# Reshaping a minibinder's interface with a TipAS domain

The binder covers a mostly helical surface of a TipAS antibiotic-recognition domain-containing protein from the Terrabacteria group. Methionine, leucine and aromatic side chains form a nonpolar patch there, with polar and charged residues around it.

Target sequence: MAAEMNGIYRELAAIRHTDPRAQGAQTAIRKWFDFLNLHFGNYTPEAFKGLGQMYIEDSRFTKNIDQFGEGLATFMAAAMAEFANQTEE

Starting 92-residue minibinder: SELIRLMREVLRELLDSPEPSDEIMEKLDRLSERLRREDPEAFEAFERVMRKIRREAEEEEEEENNAEIRWVLIPLIALLIEAVKIKERRRQ

Predicted starting complex, target first:
């Protein structure tokens, strides 16, 4: 479980300098959404967006995420918010 | 709500601590009891992950298990906070 999480974080970090709203970023962030729903229970895009906001609202959370690459938390928060906007009704 | 406060407290301690302490483990037990009473859906999700972690820990002999447990619990608890907030907004 932890190793798969780290793999997803590394994949996102590799593209963290791209537009978080672009297709590449959205395809990658969906892997994170699907992982959470597979292992942690069934969660809405709204909950997923909220998780991303926590990454940037708490500096300790930011530091934990950014160990994979500086700016990753900001990138993920933006990509997760865009994902939720595209899938919410 | 008091459930969200407890979850935020546990999350903060997990984020601050590289390894789970006995104090954190006691707070996880309190969280499980409160979830069972106040949000059975969140309780089932939490306990499912805890059972998986316990199975993996029993099969592992390295202290690396404690770091992996912490790493898994961080996103789980954060996600539960957001899910509970959404449900409370809709039901209250």
């Amino acid at each position: 479980m932890a190793a798969e999480m780290n793999g997803i974080y590394r994949e996102l970090a590799a593209i963290r300098h791209t537009d978080p709203r672009a297709q590449g970023a959205q395809t990658a962030i969906r892997k994170w959404f699907d992982f959470l729903n597979l292992h942690f229970g069934n969660y809405t895009p709204e909950a997923f967006k909220g998780l991303g906001q926590m990454y940037i609202e708490d500096s300790r959370f930011t530091k934990n995420i950014d160990q994979f690459g500086e700016g990753l938390a900001t990138f993920m928060a933006a990509a997760m918010a865009e994902f939720a906007n595209q899938t919410e009704e | 709500s008091e459930l969200i406060r407890l979850m935020r407290e546990v999350l903060r301690e997990l984020l601050d601590s590289p390894e789970p302490s006995d104090e954190i483990m006691e707070k996880l037990d309190r969280l499980s009891e409160r979830l069972r009473r106040e949000d059975p859906e969140a309780f089932e999700a939490f306990e499912r992950v805890m059972r998986k972690i316990r199975r993996e820990a029993e099969e592992e002999e390295e202290e690396e298990n404690n770091a992996e447990i912490r790493w898994v619990l961080i996103p789980l608890i954060a996600l539960l906070i957001e899910a509970v907030k959404i449900k409370e907004r809709r039901r209250q």

The binder's fourth helix lies across target Met5, Phe40, Tyr43, Met54 and Phe61. Its first helix meets target Arg60, and its third reaches target Met1.

All structures and binding changes here are computational predictions, not laboratory observations. Each mutant is built on and compared with the reference, meaning the best design so far.

## 1. Val49 to Thr, Glu82 to Gln

The pair is computed to be neutral, so the starting design remains the reference. Thr49 keeps valine's contact with target Phe40 and adds a hydrogen bond to the backbone of target His39. Gln82 rests against target Ala47, Gly50 and Met54 as glutamate does, suggesting that the charge is dispensable.

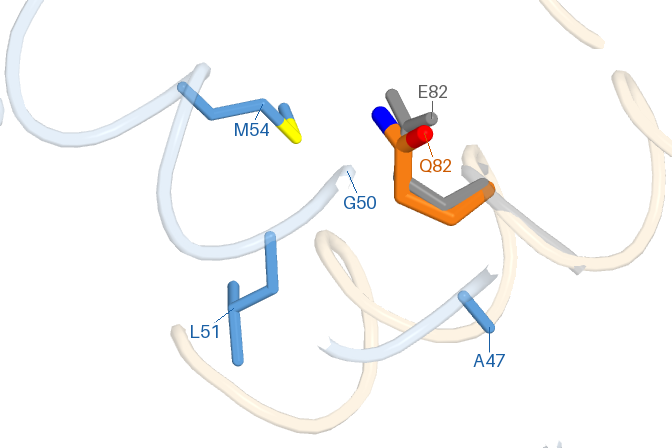
Glu82 to Gln beside target Ala47, Gly50 and Met54, with the old side chain gray, the new one orange and target residues blue. The close-ups each come from a single predicted structure, whose polar contacts are dashed; some don't hold up in repeat predictions, and the text doesn't count them.

## 2. Leu15 to Asp, Asp16 to Gln

This mutant is less likely to bind, by the model. The first helix's salt bridge to target Arg60 moves from position 16 to Asp15, while Gln16 finds no lasting partner. Leucine's packing against target Phe61 and Asn64 disappears, a loss the relocated charge may not repay.

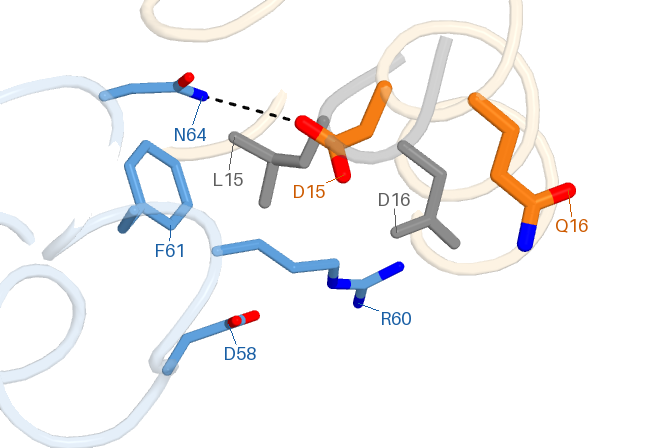
Leu15 to Asp and Asp16 to Gln near target Arg60, Phe61 and Asn64.

## 3. Lys52 to Leu, Leu80 to Ala

These replacements are computed to be unfavorable. In the reference, Lys52 leans on target Met1 and Leu80 on target Tyr43. Both new side chains are shorter and only graze those partners, so either loss could contribute.

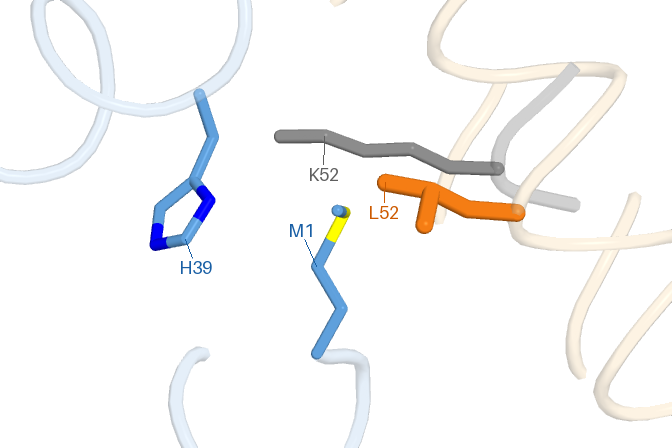
Lys52 to Leu with target Met1 and His39.

## 4. Trp71 to Gln, Ala83 to Pro

By the model, this mutant is far less likely to bind. Trp71 covers target Met5, Tyr9, Asn64 and Phe68 and hydrogen-bonds to Asn6, whereas Gln71 makes only glancing contacts. Pro83 still meets target Tyr43, but proline lacks a backbone amide hydrogen and may distort the fourth helix this far along it. The two effects are not separated here.

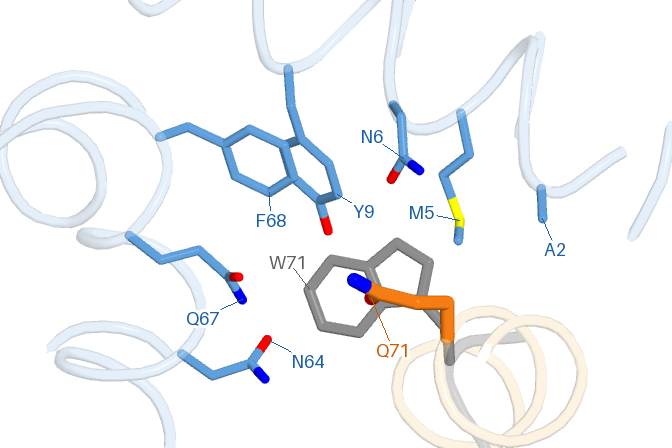
Trp71 to Gln among target Met5, Asn6, Tyr9, Asn64 and Phe68.

## 5. Val72 to Leu, Glu82 to Gln

The combination is computed to be favorable, and both replacements enter the reference. Leu72 keeps valine's contacts with target Met1 and Ala2 and trades Phe40 for Met5. Elsewhere, binder Leu11, Glu56 and Ile81 gain packing. Gln82 retains glutamate's partners and is part of the neutral first mutant, which makes the longer leucine the likelier cause.

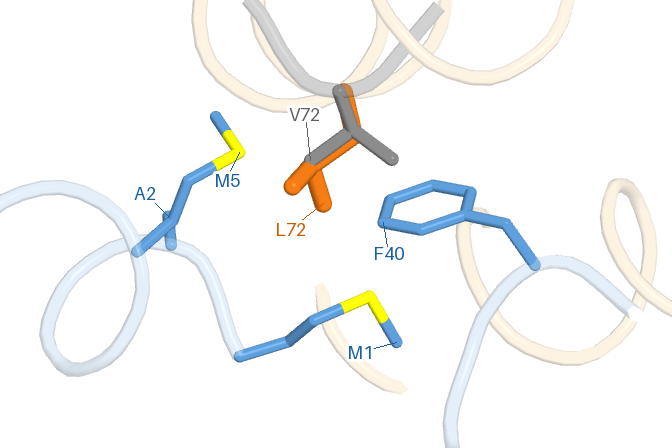
Val72 to Leu with target Met1, Ala2, Met5 and Phe40.

## 6. Pro75 to Ile, Arg89 to Tyr

Predicted binding is about unchanged, and the reference stays. Ile75 remains on target Phe40 while exchanging Met5 for Trp32. Near the end of the fourth helix, Tyr89 gives up arginine's salt bridge to target Glu46. That bridge may matter little, or gains elsewhere may offset it.

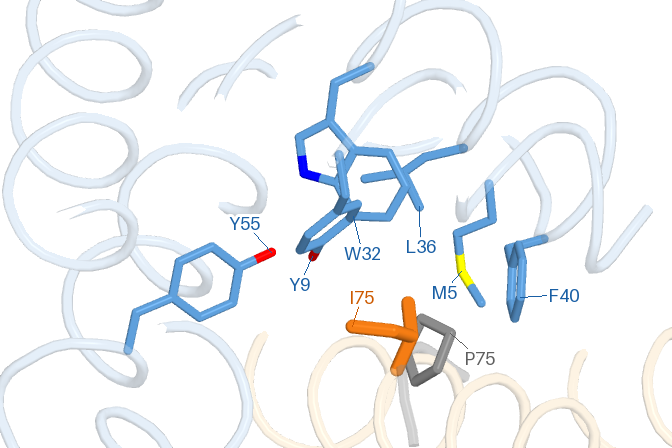
Pro75 to Ile near target Met5, Trp32 and Phe40.

## 7. Pro75 to Val, Leu79 to Asn

The model rates this mutant less likely to bind. Val75 has the same partners as the tolerated Ile75, which points toward position 79. There, asparagine touches target Phe40 and hydrogen-bonds to Tyr43 but loses leucine's contacts with Leu36 and Leu51. A polar amide is probably a poor match for this oily site.

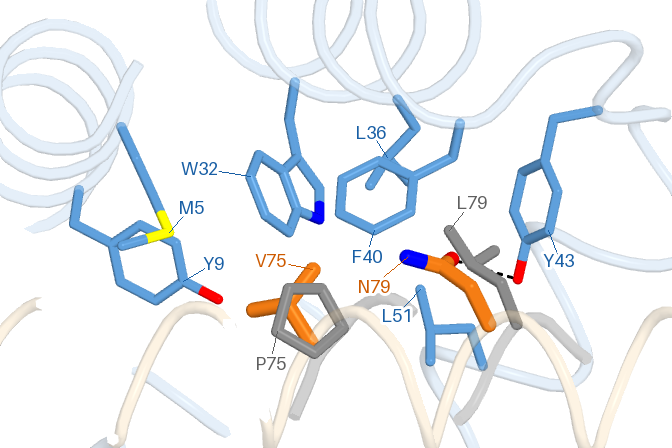
Leu79 to Asn and Pro75 to Val among target Trp32, Leu36, Phe40, Tyr43 and Leu51.

## 8. Arg12 to Phe, Leu15 to Ala

Together these are computed to be strongly unfavorable. Phe12 keeps arginine's contact with target Arg60 and adds Asp58 and Phe61. Ala15, however, loses target Arg60 and Phe61 and scarcely reaches Asn64. As in mutant 2, removing leucine's nonpolar bulk is a plausible cost.

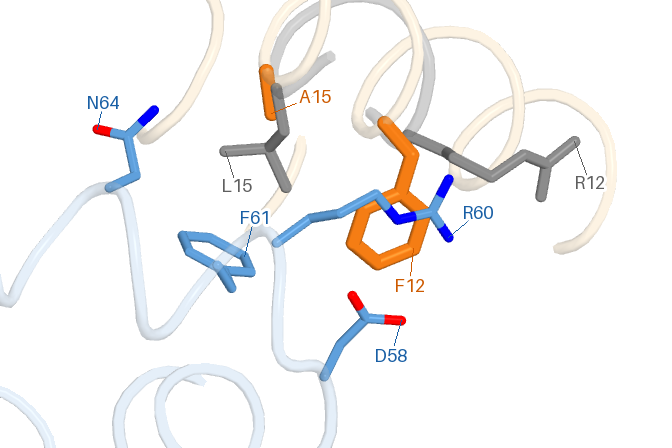
Leu15 to Ala and Arg12 to Phe beside target Asp58, Arg60, Phe61 and Asn64.

## 9. Leu80 to Phe, Gln82 to Asp

The resulting design is much less likely to bind, by the model. Phe80 only brushes target Tyr43, as leucine does in the reference. Asp82 stays on target Ala47 and Gly50 but falls short of Met54. Holding a charge close to that nonpolar surface may be costly, though the bulkier Phe80 could also contribute.

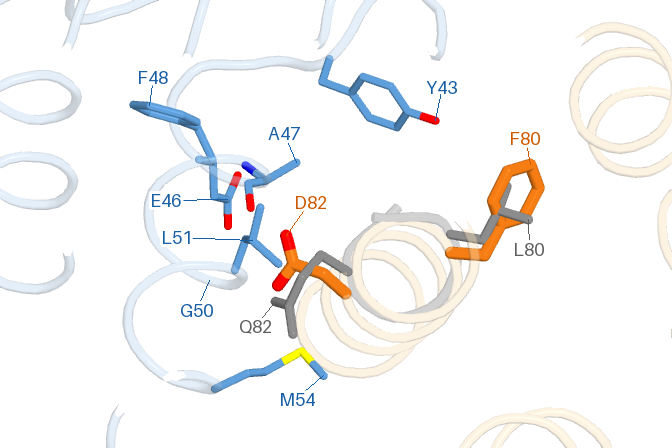
Gln82 to Asp and Leu80 to Phe with target Tyr43, Ala47, Gly50 and Met54.

## 10. Glu56 to Ile, Glu68 to Ser

This mutant is about as likely to bind as the reference, by the model, and is not kept. The glutamates rest on target Met1 and Ala2, respectively, and their replacements hardly reach them. These contacts at the target's amino terminus appear to count for little.

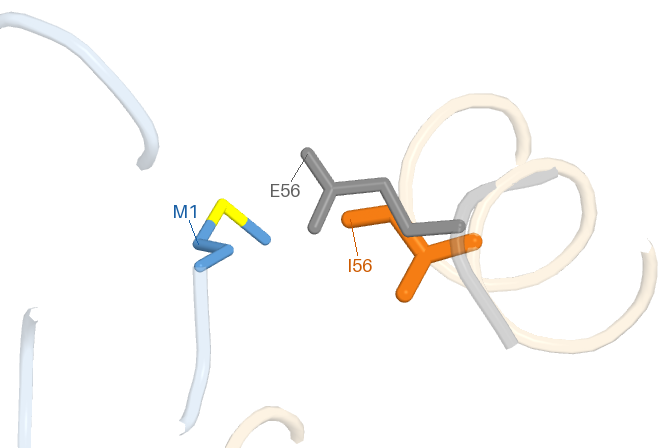
Glu56 to Ile next to target Met1.

## 11. Trp71 to Ile, Gln82 to Phe

The computed effect is very unfavorable. Ile71 merely skims target Met5 and Asn6, offering neither tryptophan's breadth nor a side-chain hydrogen bond. Phe82 keeps glutamine's partners, but neighboring binder Ile81 loses target Met54, perhaps through crowding. Either replacement could be responsible.

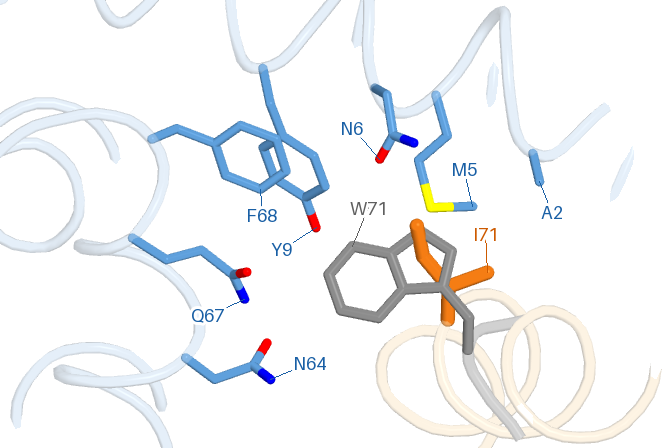
Trp71 to Ile among target Met5, Asn6, Tyr9 and Phe68.

## 12. Asp16 to Asn, Leu79 to Glu

Binding is far less likely, by the model. No reliable arrangement of the complex emerges, so the new contacts cannot be read. Chemically, Asn16 removes the charge that pairs with target Arg60, and Glu79 would put a carboxylate among target Leu36, Tyr43 and Leu51, probably an expensive burial.

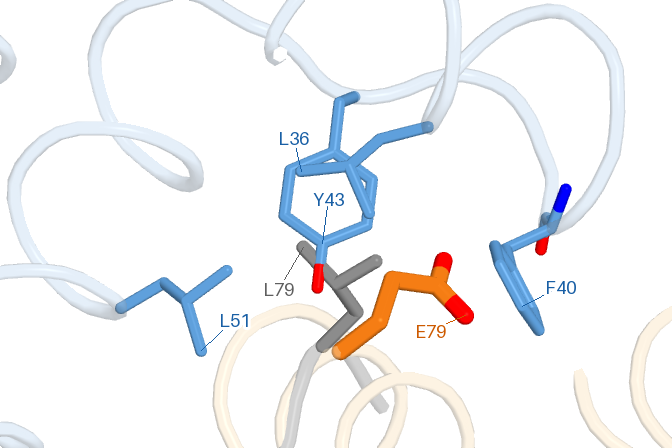
Leu79 to Glu with target Leu36, Phe40, Tyr43 and Leu51.

## 13. Leu11 to Arg, Leu76 to Phe

This pair is computed to be unfavorable. Arg11 exchanges leucine's packing against target Phe61 for a salt bridge to Asp58, while Phe76 stays on target Phe40. A salt bridge competing with water may be worth less than the nonpolar contact, although the larger ring at 76 is not tested alone.

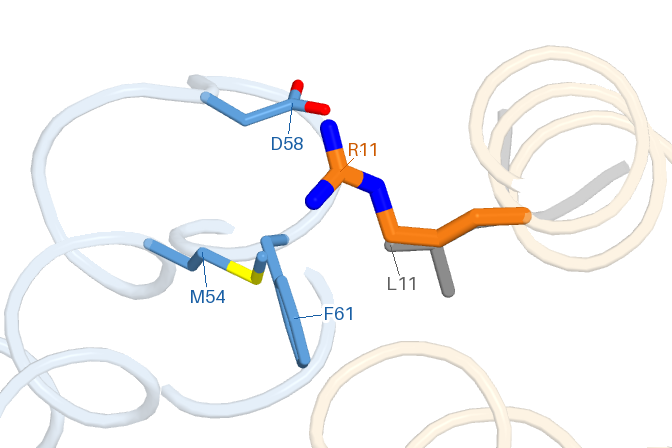
Leu11 to Arg near target Met54, Asp58 and Phe61.

## 14. Trp71 to Gln, Pro75 to Thr

This mutant is more likely to bind, by the model, and becomes the reference. Gln71 gives up tryptophan's broad packing but hydrogen-bonds to target Asn64, as binder Arg70 now does too. Thr75 keeps target Phe40 and loses Met5, while binder Leu79 regains target Phe40.

Gln71 also appears in mutant 4, alongside an added proline. Here a proline is removed, which may let the helix settle and position the glutamine, but the credit belongs to the pair.

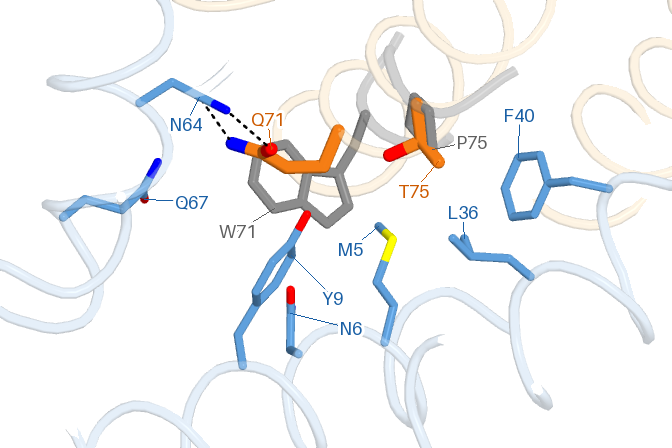
Trp71 to Gln and Pro75 to Thr with target Met5, Asn6, Phe40 and Asn64.

## 15. Leu11 to Lys, Leu79 to Phe

The replacements are computed to be highly unfavorable. Lys11 leaves target Phe61 for Met54 and a salt bridge to Asp58. Phe79 retains target Phe40 and Tyr43 but loses Leu36 and Leu51, suggesting that a flat ring fits less well than branched leucine.

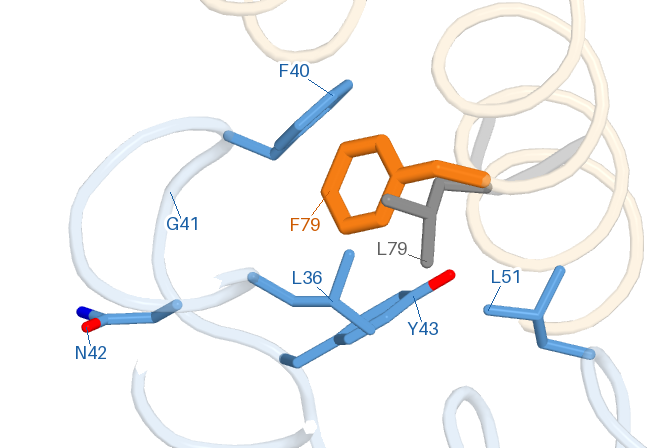
Leu79 to Phe among target Leu36, Phe40, Tyr43 and Leu51.

## 16. Glu59 to Arg, Ala83 to Lys

The model finds essentially no change, and neither replacement is kept. Position 59, on the third helix, has no persistent target partner before or after. Lys83 extends along target Tyr43, which alanine only grazes, and hydrogen-bonds to the backbone of target Asn42, without a predicted benefit.

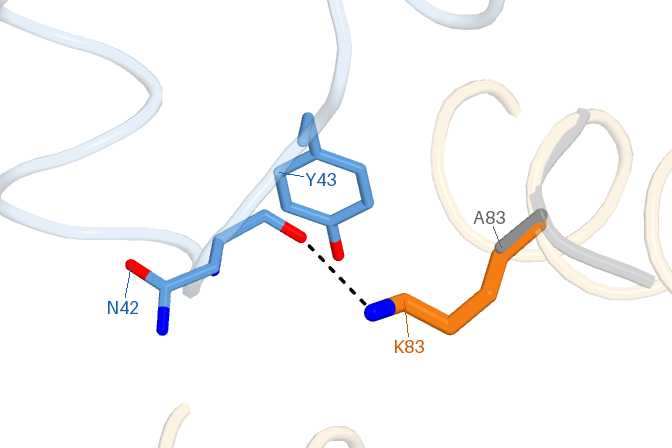
Ala83 to Lys beside target Asn42 and Tyr43.

## 17. Leu15 to Val, Leu79 to Trp

By the model, the mutant is much less likely to bind. Val15 keeps target Arg60 but loses Phe61 and Asn64. Trp79 keeps target Leu36 and Tyr43 but loses Phe40 and Leu51. Both remain hydrophobic, so shape is the likely problem at one or both sites.

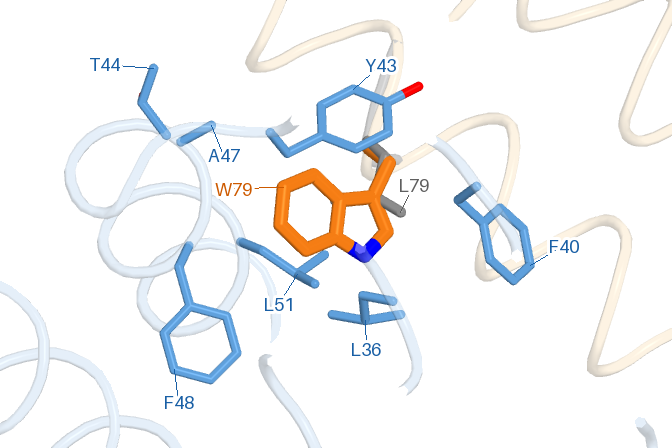
Leu79 to Trp with target Leu36, Phe40, Tyr43 and Leu51.

## 18. Arg12 to His, Leu72 to Pro

The outcome is computed to be neutral, leaving the reference in place. His12 eases a close approach of positive charges at target Arg60 but also loses packing there. Pro72 holds target Ala2 and Met5 while releasing Met1. Proline may be tolerated because it sits near the start of the fourth helix.

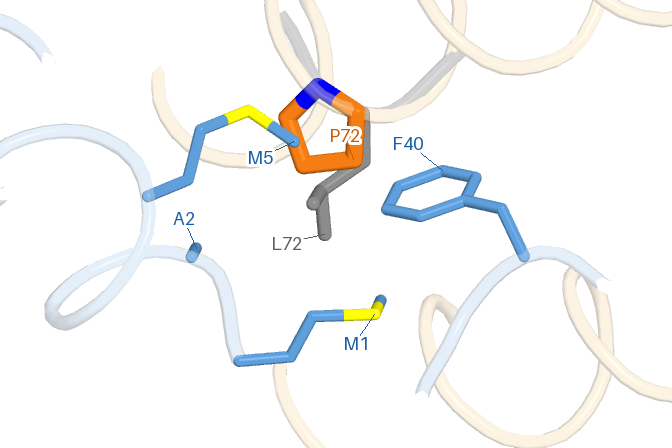
Leu72 to Pro near target Met1, Ala2 and Met5.

## The design and what the target wants

The best design overall is mutant 14, which is more likely to bind than the start, by the model. It carries Trp71 to Gln, Val72 to Leu, Pro75 to Thr and Glu82 to Gln.

Final sequence: SELIRLMREVLRELLDSPEPSDEIMEKLDRLSERLRREDPEAFEAFERVMRKIRREAEEEEEEENNAEIRQLLITLIALLIQAVKIKERRRQ

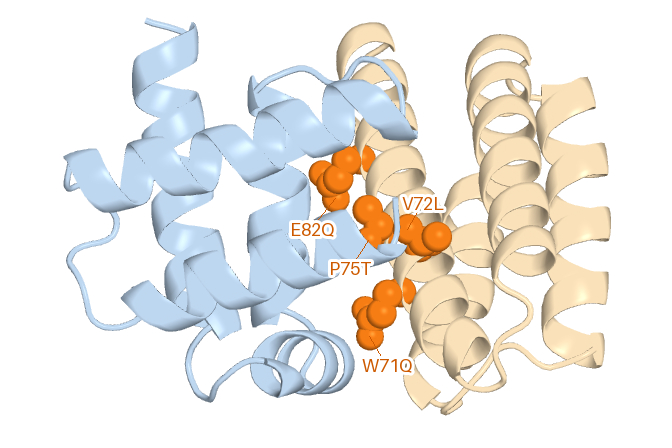
The final complex, with the target pale blue, the binder pale orange and side chains that differ from the start as orange spheres.

Because replacements come in pairs, preferences at single positions are inferences. The predictions favor leucine at binder position 79, fitted among target Leu36, Phe40, Tyr43 and Leu51, and leucines at 11 and 15 against target Phe61. They also favor Leu72 reaching target Met5, and Gln71 together with Thr75, which hydrogen-bond to target Asn64 and touch target Phe40, respectively. At binder position 82, glutamine or glutamate spans target Ala47 to Met54.

The predictions argue against polar, charged or aromatic side chains at binder position 79, smaller ones at 15, positive charge at 11, and possibly aspartate or phenylalanine at 82 and proline at 83. New polar contacts at the rim bring little computed gain, and they do not make up for losing closely fitted nonpolar packing.